# Point mutations in a minibinder against bacterial cytidine deaminase

The target was a bacterial cytidine deaminase.

Target sequence: MTNDELLREAEKAAENSYCKYSHFRVGAALLCADGSVFRGCNIENSSYSLTNCAERTAIFKAVSEGVREFSAIAIVGGDGDLSSPCYPCGACLQVMSEFCGGDLRIILTDGEHTLDELMPARFRL

Starting minibinder sequence: GKEELKELLLNEDVLAELVKGASEEEVRKIVEEGIELAKKYGISKQIVSYFLMNIYFAVTYAERYKGKKPEQNKFILEKIKEYQ

Co-folded model of the target and the binder:
């Protein structure tokens, strides 16, 4: 699966966004090591702490099905046009770091990044 | 008091509202005041670490709609490293 194909899967996911409060649609497509793809969109809540970003929706779906090996995640977002890069927030980067190595490919509309490149801080116990 | 401060520092929804629309300078003041109050009341470094991470999460969430990279939040990242 190419980066462009994975971005198109993320665009499809964004169509289902529940973004009543921000009007900012986000879609994510998580590529697993076995080639399967889990899609997620943002699911907002009036309580910020209960909002799920698209990335977390996709990751939690995959983990809840027992999948533990991921190679890439594509992310798109916008309030109409999805061409501008939508960088994952710190919370989503934290969730990625729980299940993925620093070499996880993060594919945005501005190109390919790694988890290590985008995550300068992480919460540790 | 101390218990009220601990609850405020750990309240994700309150912190998100405080930093919503906040300038970089306003976020610096929020972080600095939180740290100073935590020192004054003897709040543990662990709770301060949670406070800093929650501010960082909320700020980067609010900024993603503006295309800002999380690593561009250098001040709060420096503070997070100080308390890890």
């Amino acid at each position: 699966m190419t980066n462009d194909e994975l971005l198109r899967e993320a665009e499809k996911a964004a169509e289902n966004s529940y973004c009543k409060y921000s009007h900012f649609r986000v879609g994510a497509a998580l590529l697993c090591a076995d080639g399967s793809v889990f899609r997620g969109c943002n699911i907002e809540n009036s309580s910020y702490s209960l909002t799920n970003c698209a990335e977390r929706t996709a990751i939690f779906k995959a983990v809840s099905e027992g999948v533990r090996e991921f190679s890439a995640i594509a992310i798109v977002g916008g309030d109409g046009d999805l061409s501008s890069p939508c960088y994952p927030c710190g919370a989503c980067l934290q969730v990625m770091s729980e299940f993925c190595g620093g070499d996880l490919r993060i594919i945005l509309t501005d190109g390919e990044h790694t988890l290590d490149e985008l995550m300068p801080a992480r919460f540790r116990l | 008091g101390k218990e009220e401060l601990k609850e405020l520092l750990l309240n994700e929804d309150v912190l998100a509202e405080l930093v919503k629309g906040a300038s970089e300078e306003e976020v610096r003041k929020i972080v600095e005041e939180g740290i100073e109050l935590a020192k004054k009341y003897g709040i543990s470094k662990q709770i301060v670490s949670y406070f800093l991470m929650n501010i960082y999460f909320a700020v980067t969430y609010a900024e993603r709609y503006k295309g800002k990279k999380p690593e561009q939040n250098k001040f709060i990242l420096e503070k997070i490293k100080e308390y890890q």

Every structure and effect described here came from a computed prediction of the interface, not from a measurement.

## Mutant 1: F57→I

F57→I, in binder helix 4, underperformed the starting design in silico and was dropped. The phenylalanine had rested against G90, A91 and Q94 on a target helix, whereas the isoleucine mutant could not be placed reliably. Glycine and alanine leave a helix surface shallow, which probably suited a flat ring better than a shorter, β-branched side chain.

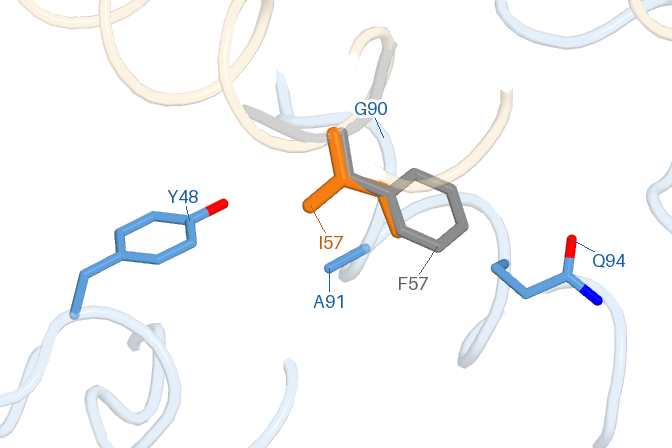
F57→I is shown with the old side chain in gray, the new one in orange, and target Y48, G90, A91 and Q94 in blue. Only one of the repeated predictions is pictured each time, with dashes for its possible hydrogen bonds; a bond that most other predictions lack is treated as absent in the text.

## Mutant 2: F57→H

The predicted effect of F57→H was neutral, so phenylalanine stayed. Histidine still lay against target G90 and A91, although it no longer reached Q94, and binder L77 lost contact with target P120. A smaller, more polar ring apparently covered enough of this patch.

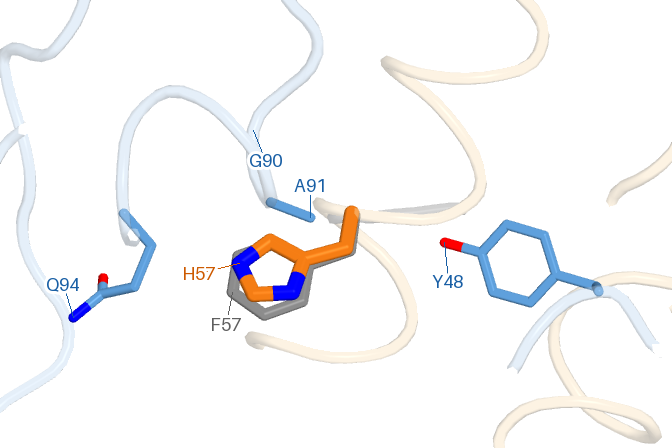
F57→H appears beside target Y48, G90, A91 and Q94.

## Mutant 3: Y61→K

With Y61→K in helix 4, the modelled interface deteriorated sharply, and the mutation was discarded. The tyrosine had nestled among target Y48, T51, C53 and C89. Lysine gave no dependable model of the complex, but it plausibly failed to fill the ring's space while bringing a charge among largely uncharged neighbours.

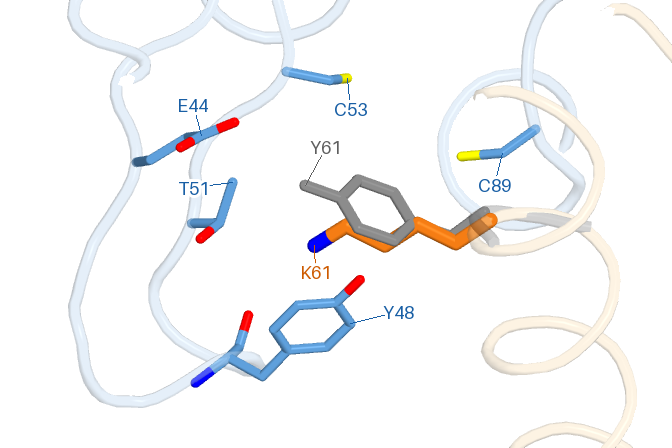
Y61→K is drawn with target E44, Y48, T51, C53 and C89.

## Mutant 4: K68→R

K68→R, in the loop after helix 4, made no appreciable difference in silico and was not kept. Both side chains only grazed target Y87, so exchanging one positive residue for another had little to act on. Binder R64 lost its contact with target P88 at no evident cost.

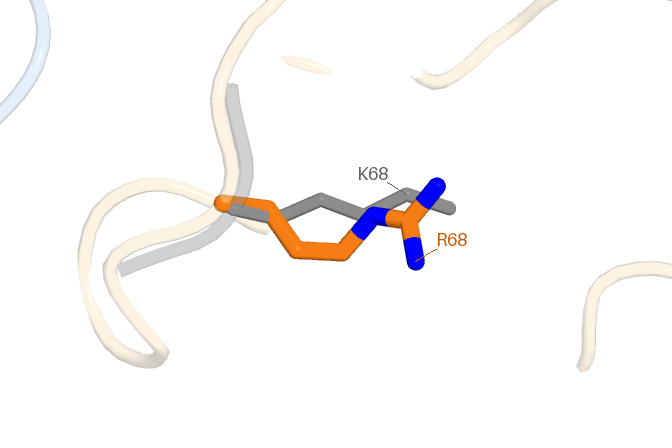
K68→R is shown with no target residue near enough to be drawn.

## Mutant 5: R64→Q

R64→Q, in helix 4, had a strongly negative predicted effect, and arginine was retained. It had formed a salt bridge with target E55, hydrogen-bonded to the backbone of target Y87 and leaned on P88. The mutant's position on the target was uncertain. Glutamine can donate hydrogen bonds but is shorter and neutral, so losing the charge pair was the likely cause.

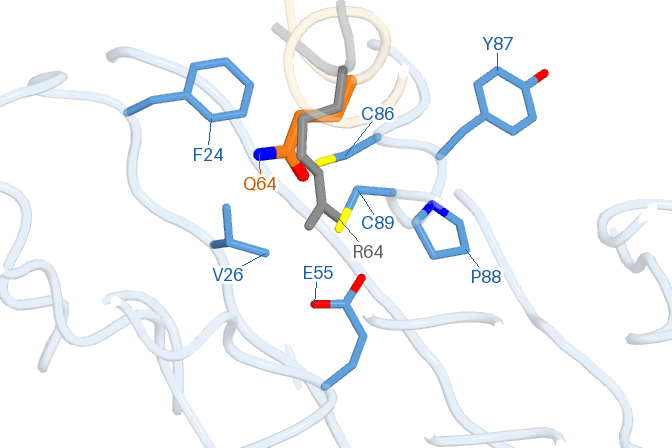
R64→Q is laid onto the earlier design's pose, near target E55, Y87, P88 and C89.

## Mutant 6: E71→G

The loop mutant E71→G outperformed the starting sequence in silico and became the working design. The glutamate had sat against target P120, which glycine only brushed, and binder R64 lost its contact with target P88. These contacts did not explain the gain. Glycine may have let the loop adopt a more comfortable shape, or removing the negative charge may have helped.

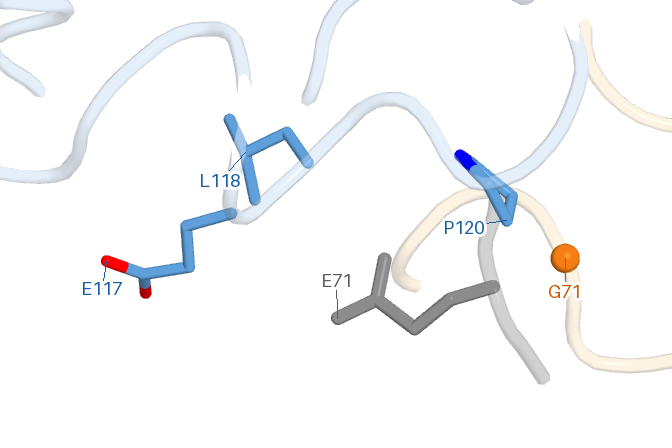
E71→G appears next to target E117, L118 and P120.

## Mutant 7: Y65→H

The modelled interface improved greatly with Y65→H in helix 4, which joined G71 in the working design. Tyrosine had contacted S22 and F24 in a target loop. Histidine kept only F24, while binder T60 gained packing against target G90. One reading is that the smaller ring let helix 4 settle more snugly, though the contact changes were modest for so large an effect.

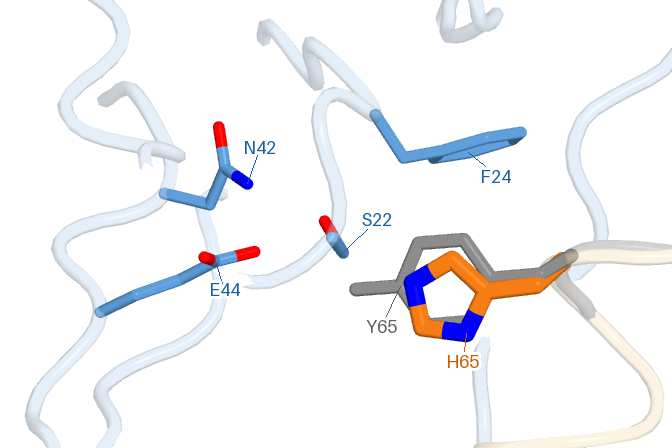
Y65→H is shown among target S22, F24, N42 and E44.

## Mutant 8: Y50→V

Y50→V, in helix 4, performed on a par with the working design in silico and was not adopted. Tyrosine had by then been lying against target L125, and valine touched target F123 instead. Binder Y56, F57 and I80 all lost contact with F123, suggesting that the target's C-terminal tail could be accommodated in more than one way.

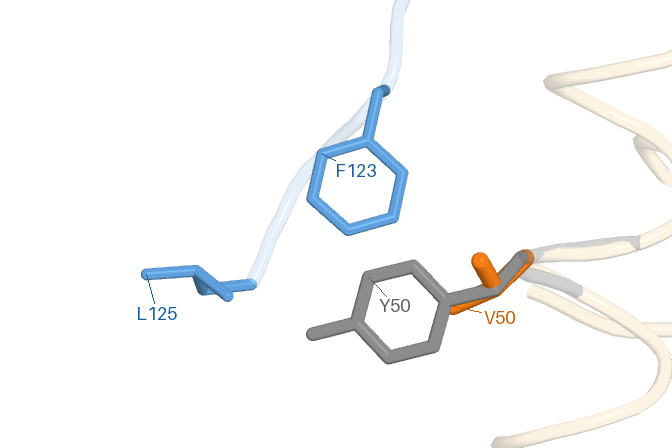
Y50→V is drawn beside target F123 and L125.

## Mutant 9: R64→T

R64→T underperformed the working design by a wide margin in silico and was rejected. Threonine still touched target Y87, but the hydrogen bond to that residue's backbone, the salt bridge to E55 and the contact with P88 were all gone. As with glutamine, the result pointed to a need for arginine's reach and charge.

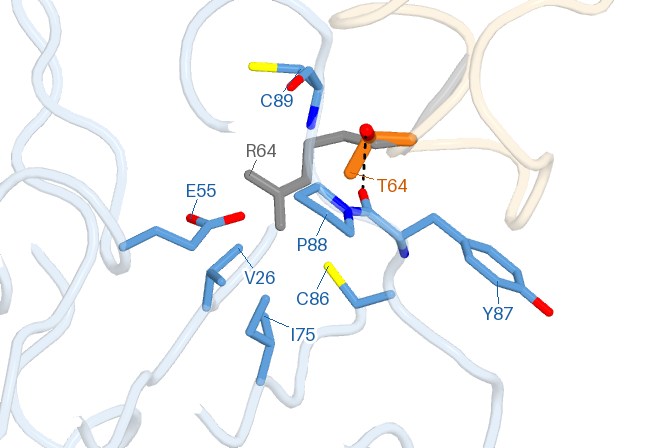
R64→T appears with target V26, E55, Y87 and P88 among its surroundings.

## Mutant 10: R64→E

For the charge reversal R64→E, the predicted effect was severely negative, so R64 stayed. No trustworthy arrangement of the complex emerged. In the previous geometry, glutamate would have pointed a negative charge toward target E55, with no side-chain donor for the Y87 backbone, presumably turning an attraction into a repulsion.

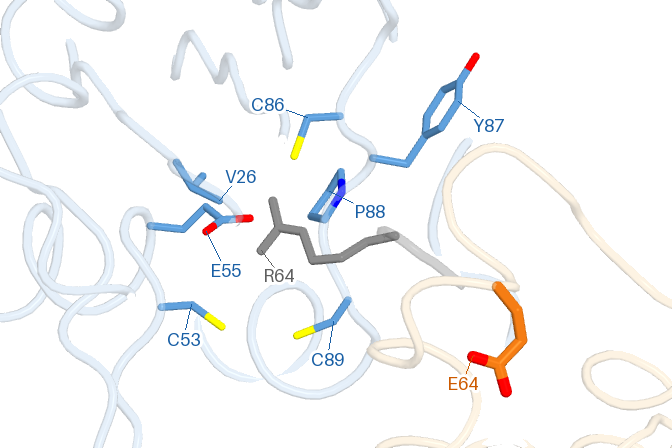
R64→E is superimposed on the earlier design's pose, near target C53, E55, Y87 and P88.

## Mutant 11: E12→Q

E12→Q, in helix 2, left the modelled interface essentially unchanged and was not carried forward. Glutamine lay against target S49 just as glutamate had. The two are similar in shape, and with no salt bridge at stake, the charge seemed dispensable.

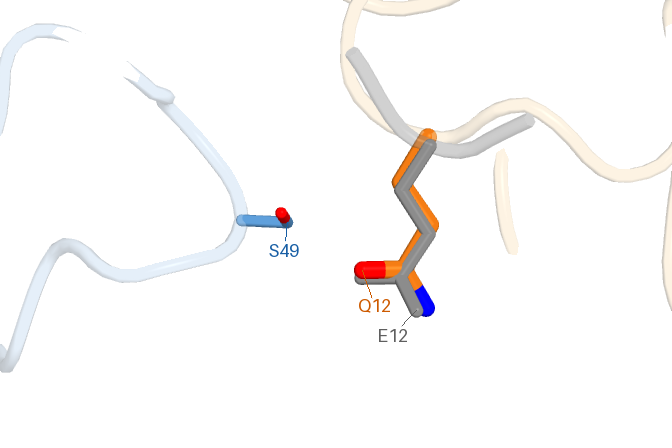
E12→Q is shown next to target S49.

## Mutant 12: P70→R

The loop mutation P70→R made the modelled interface deteriorate markedly and was dropped. Proline had made nonpolar contacts with target L93 and P120, which arginine exchanged for a hydrogen bond to the backbone of target P88. Binder Y56 also came away from target P120 and F123, and binder F57 from F123.

New contacts from binder Y50 to target F123 and from binder Y61 to target T51 did not compensate. Proline probably supplied both a compact hydrophobic surface and a restraint on the loop, neither of which a long, flexible, charged residue provides.

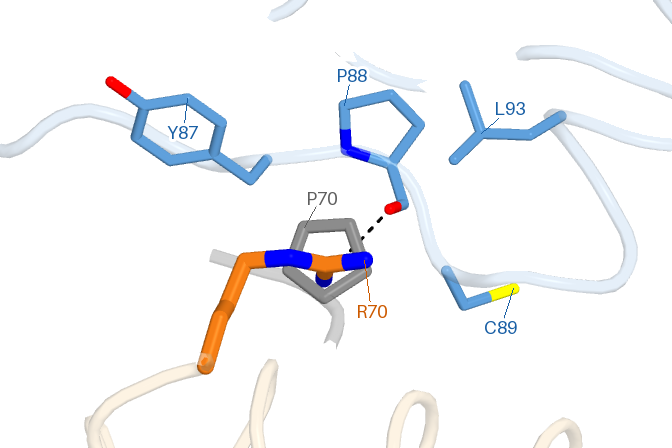
P70→R is shown with the old binder laid onto the new pose, beside target Y87, P88, C89 and L93.

## Mutant 13: I80→S

I80→S, in helix 5, had a negative predicted effect, and isoleucine was kept. It had touched target A121 and F123, whereas serine reached only F123. Binder Y56 and P70 both lost target P120, and binder T60 lost its packing on target G90, although binder Y61, P70 and L77 picked up target T51, Y87 and F123, respectively. A small polar residue likely gave the target's hydrophobic tail less support.

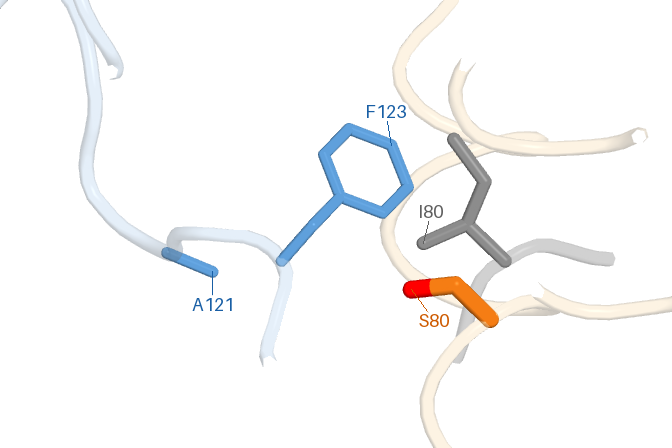
I80→S is drawn with target A121 and F123.

## Mutant 14: F57→D

F57→D heavily underperformed in silico and was discarded. In the working design, the ring had spanned target G90, A91, Q94 and F123. Aspartate contacted only A91, adding a hydrogen bond to its backbone. Other contacts shifted too: binder Y56 lost target P120 and F123, for example, while binder K69 gained target L118.

The new hydrogen bond probably could not repay the cost of putting a carboxylate where a hydrophobic ring had been. Together with the isoleucine and histidine mutants, this suggested a preference for a flat aromatic side chain.

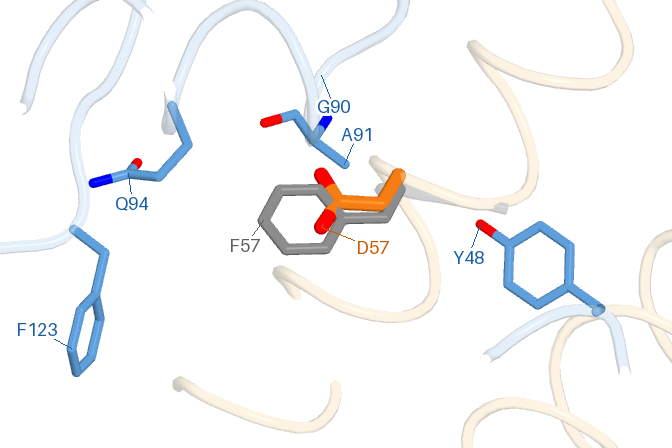
F57→D appears among target Y48, G90, A91, Q94 and F123.

## Mutant 15: A16→P

A large deterioration of the modelled interface followed A16→P in helix 2, so alanine remained. Both residues touched target Y48, and the only contact lost was between binder E12 and target S49, which hardly accounted for the effect. Proline lacks the backbone NH that a helix uses for hydrogen bonding. It may have strained the segment carrying binder D13, which had hydrogen-bonded to target S47, Y48 and S49 from the start.

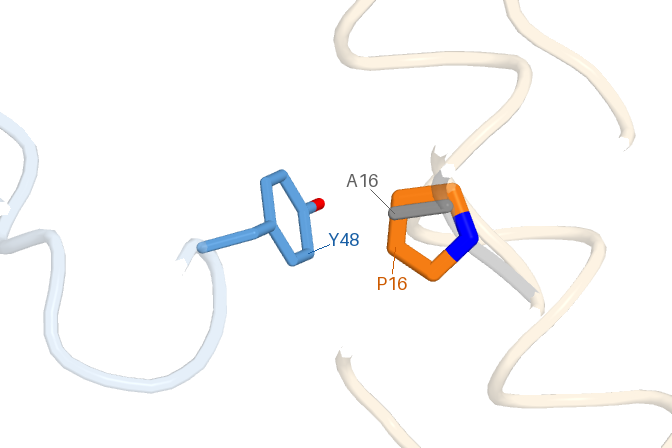
A16→P is shown against target Y48.

## Mutant 16: M53→F

The predicted effect of M53→F in helix 4 was positive, and it entered the working design. Methionine had been touching only target F123, while phenylalanine extended across A121, R122 and F123. Binder Y50 gained contact with target F123 as binder Y56, F57 and I80 gave it up. The broad, rigid ring seemed to offer the tail a better platform than the flexible methionine.

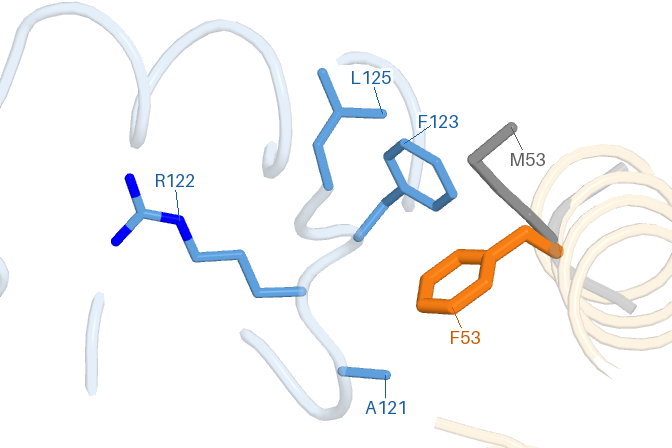
M53→F is drawn alongside target A121, R122, F123 and L125.

## Mutant 17: T60→Q

T60→Q, in helix 4, greatly underperformed the working design in silico and was not kept. Threonine had fitted against target C89 and G90 and hydrogen-bonded to the G90 backbone. Glutamine preserved the bond but lost the packing. Binder Y56 also lost target G90 and P120, and binder Y61 traded target C89 for T51. The longer side chain was probably too large for this close approach and disturbed its neighbours.

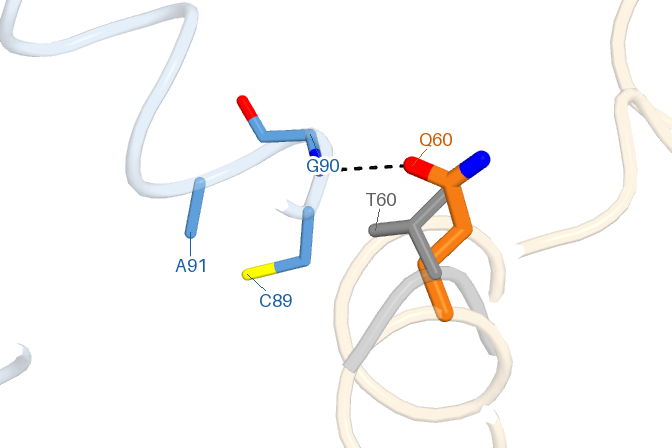
T60→Q appears beside target C89, G90 and A91.

## The final design

The best design combined E71→G, Y65→H and M53→F, and it far outperformed the starting design in silico, with a confidently predicted interface.

Final sequence: GKEELKELLLNEDVLAELVKGASEEEVRKIVEEGIELAKKYGISKQIVSYFLFNIYFAVTYAERHKGKKPGQNKFILEKIKEYQ

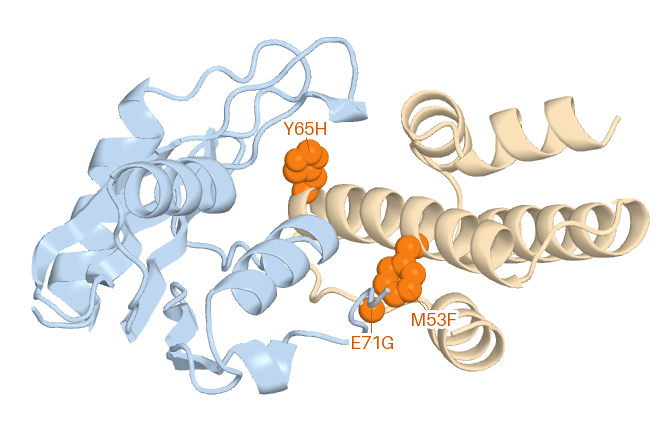
The whole final complex is shown with the target in pale blue, the binder in pale orange, and the side chains changed by M53→F, Y65→H and E71→G as orange spheres.

## What this target wants from a binder

The predictions favored an interface centred on binder helix 4. That meant arginine at 64 to reach target E55 and the Y87 backbone, tyrosine at 61 among target Y48, C53 and C89, a compact threonine at 60 against target G90, and a flat ring at 57 over target G90 and A91. Histidine was preferred to tyrosine at 65, beside target F24, and phenylalanine to methionine at 53, along target A121 to F123.

Around that core, the models favored proline at 70 and glycine at 71 in the binder loop, a hydrophobic residue at 80, and a helix-friendly alanine at 16 facing target Y48. Binder D13 hydrogen-bonded to target S47 through S49 in both the starting and final designs, but was never varied. Binder positions 12, 50 and 68 each tolerated the one substitution tried.

The predictions argued against neutralising or reversing the charge at 64, replacing the rings at 57 or 61 with charged residues, lengthening the side chain at 60, or putting proline at 16. They also disfavored giving up nonpolar packing for a hydrogen bond to the target backbone, as happened at binder positions 57 and 70.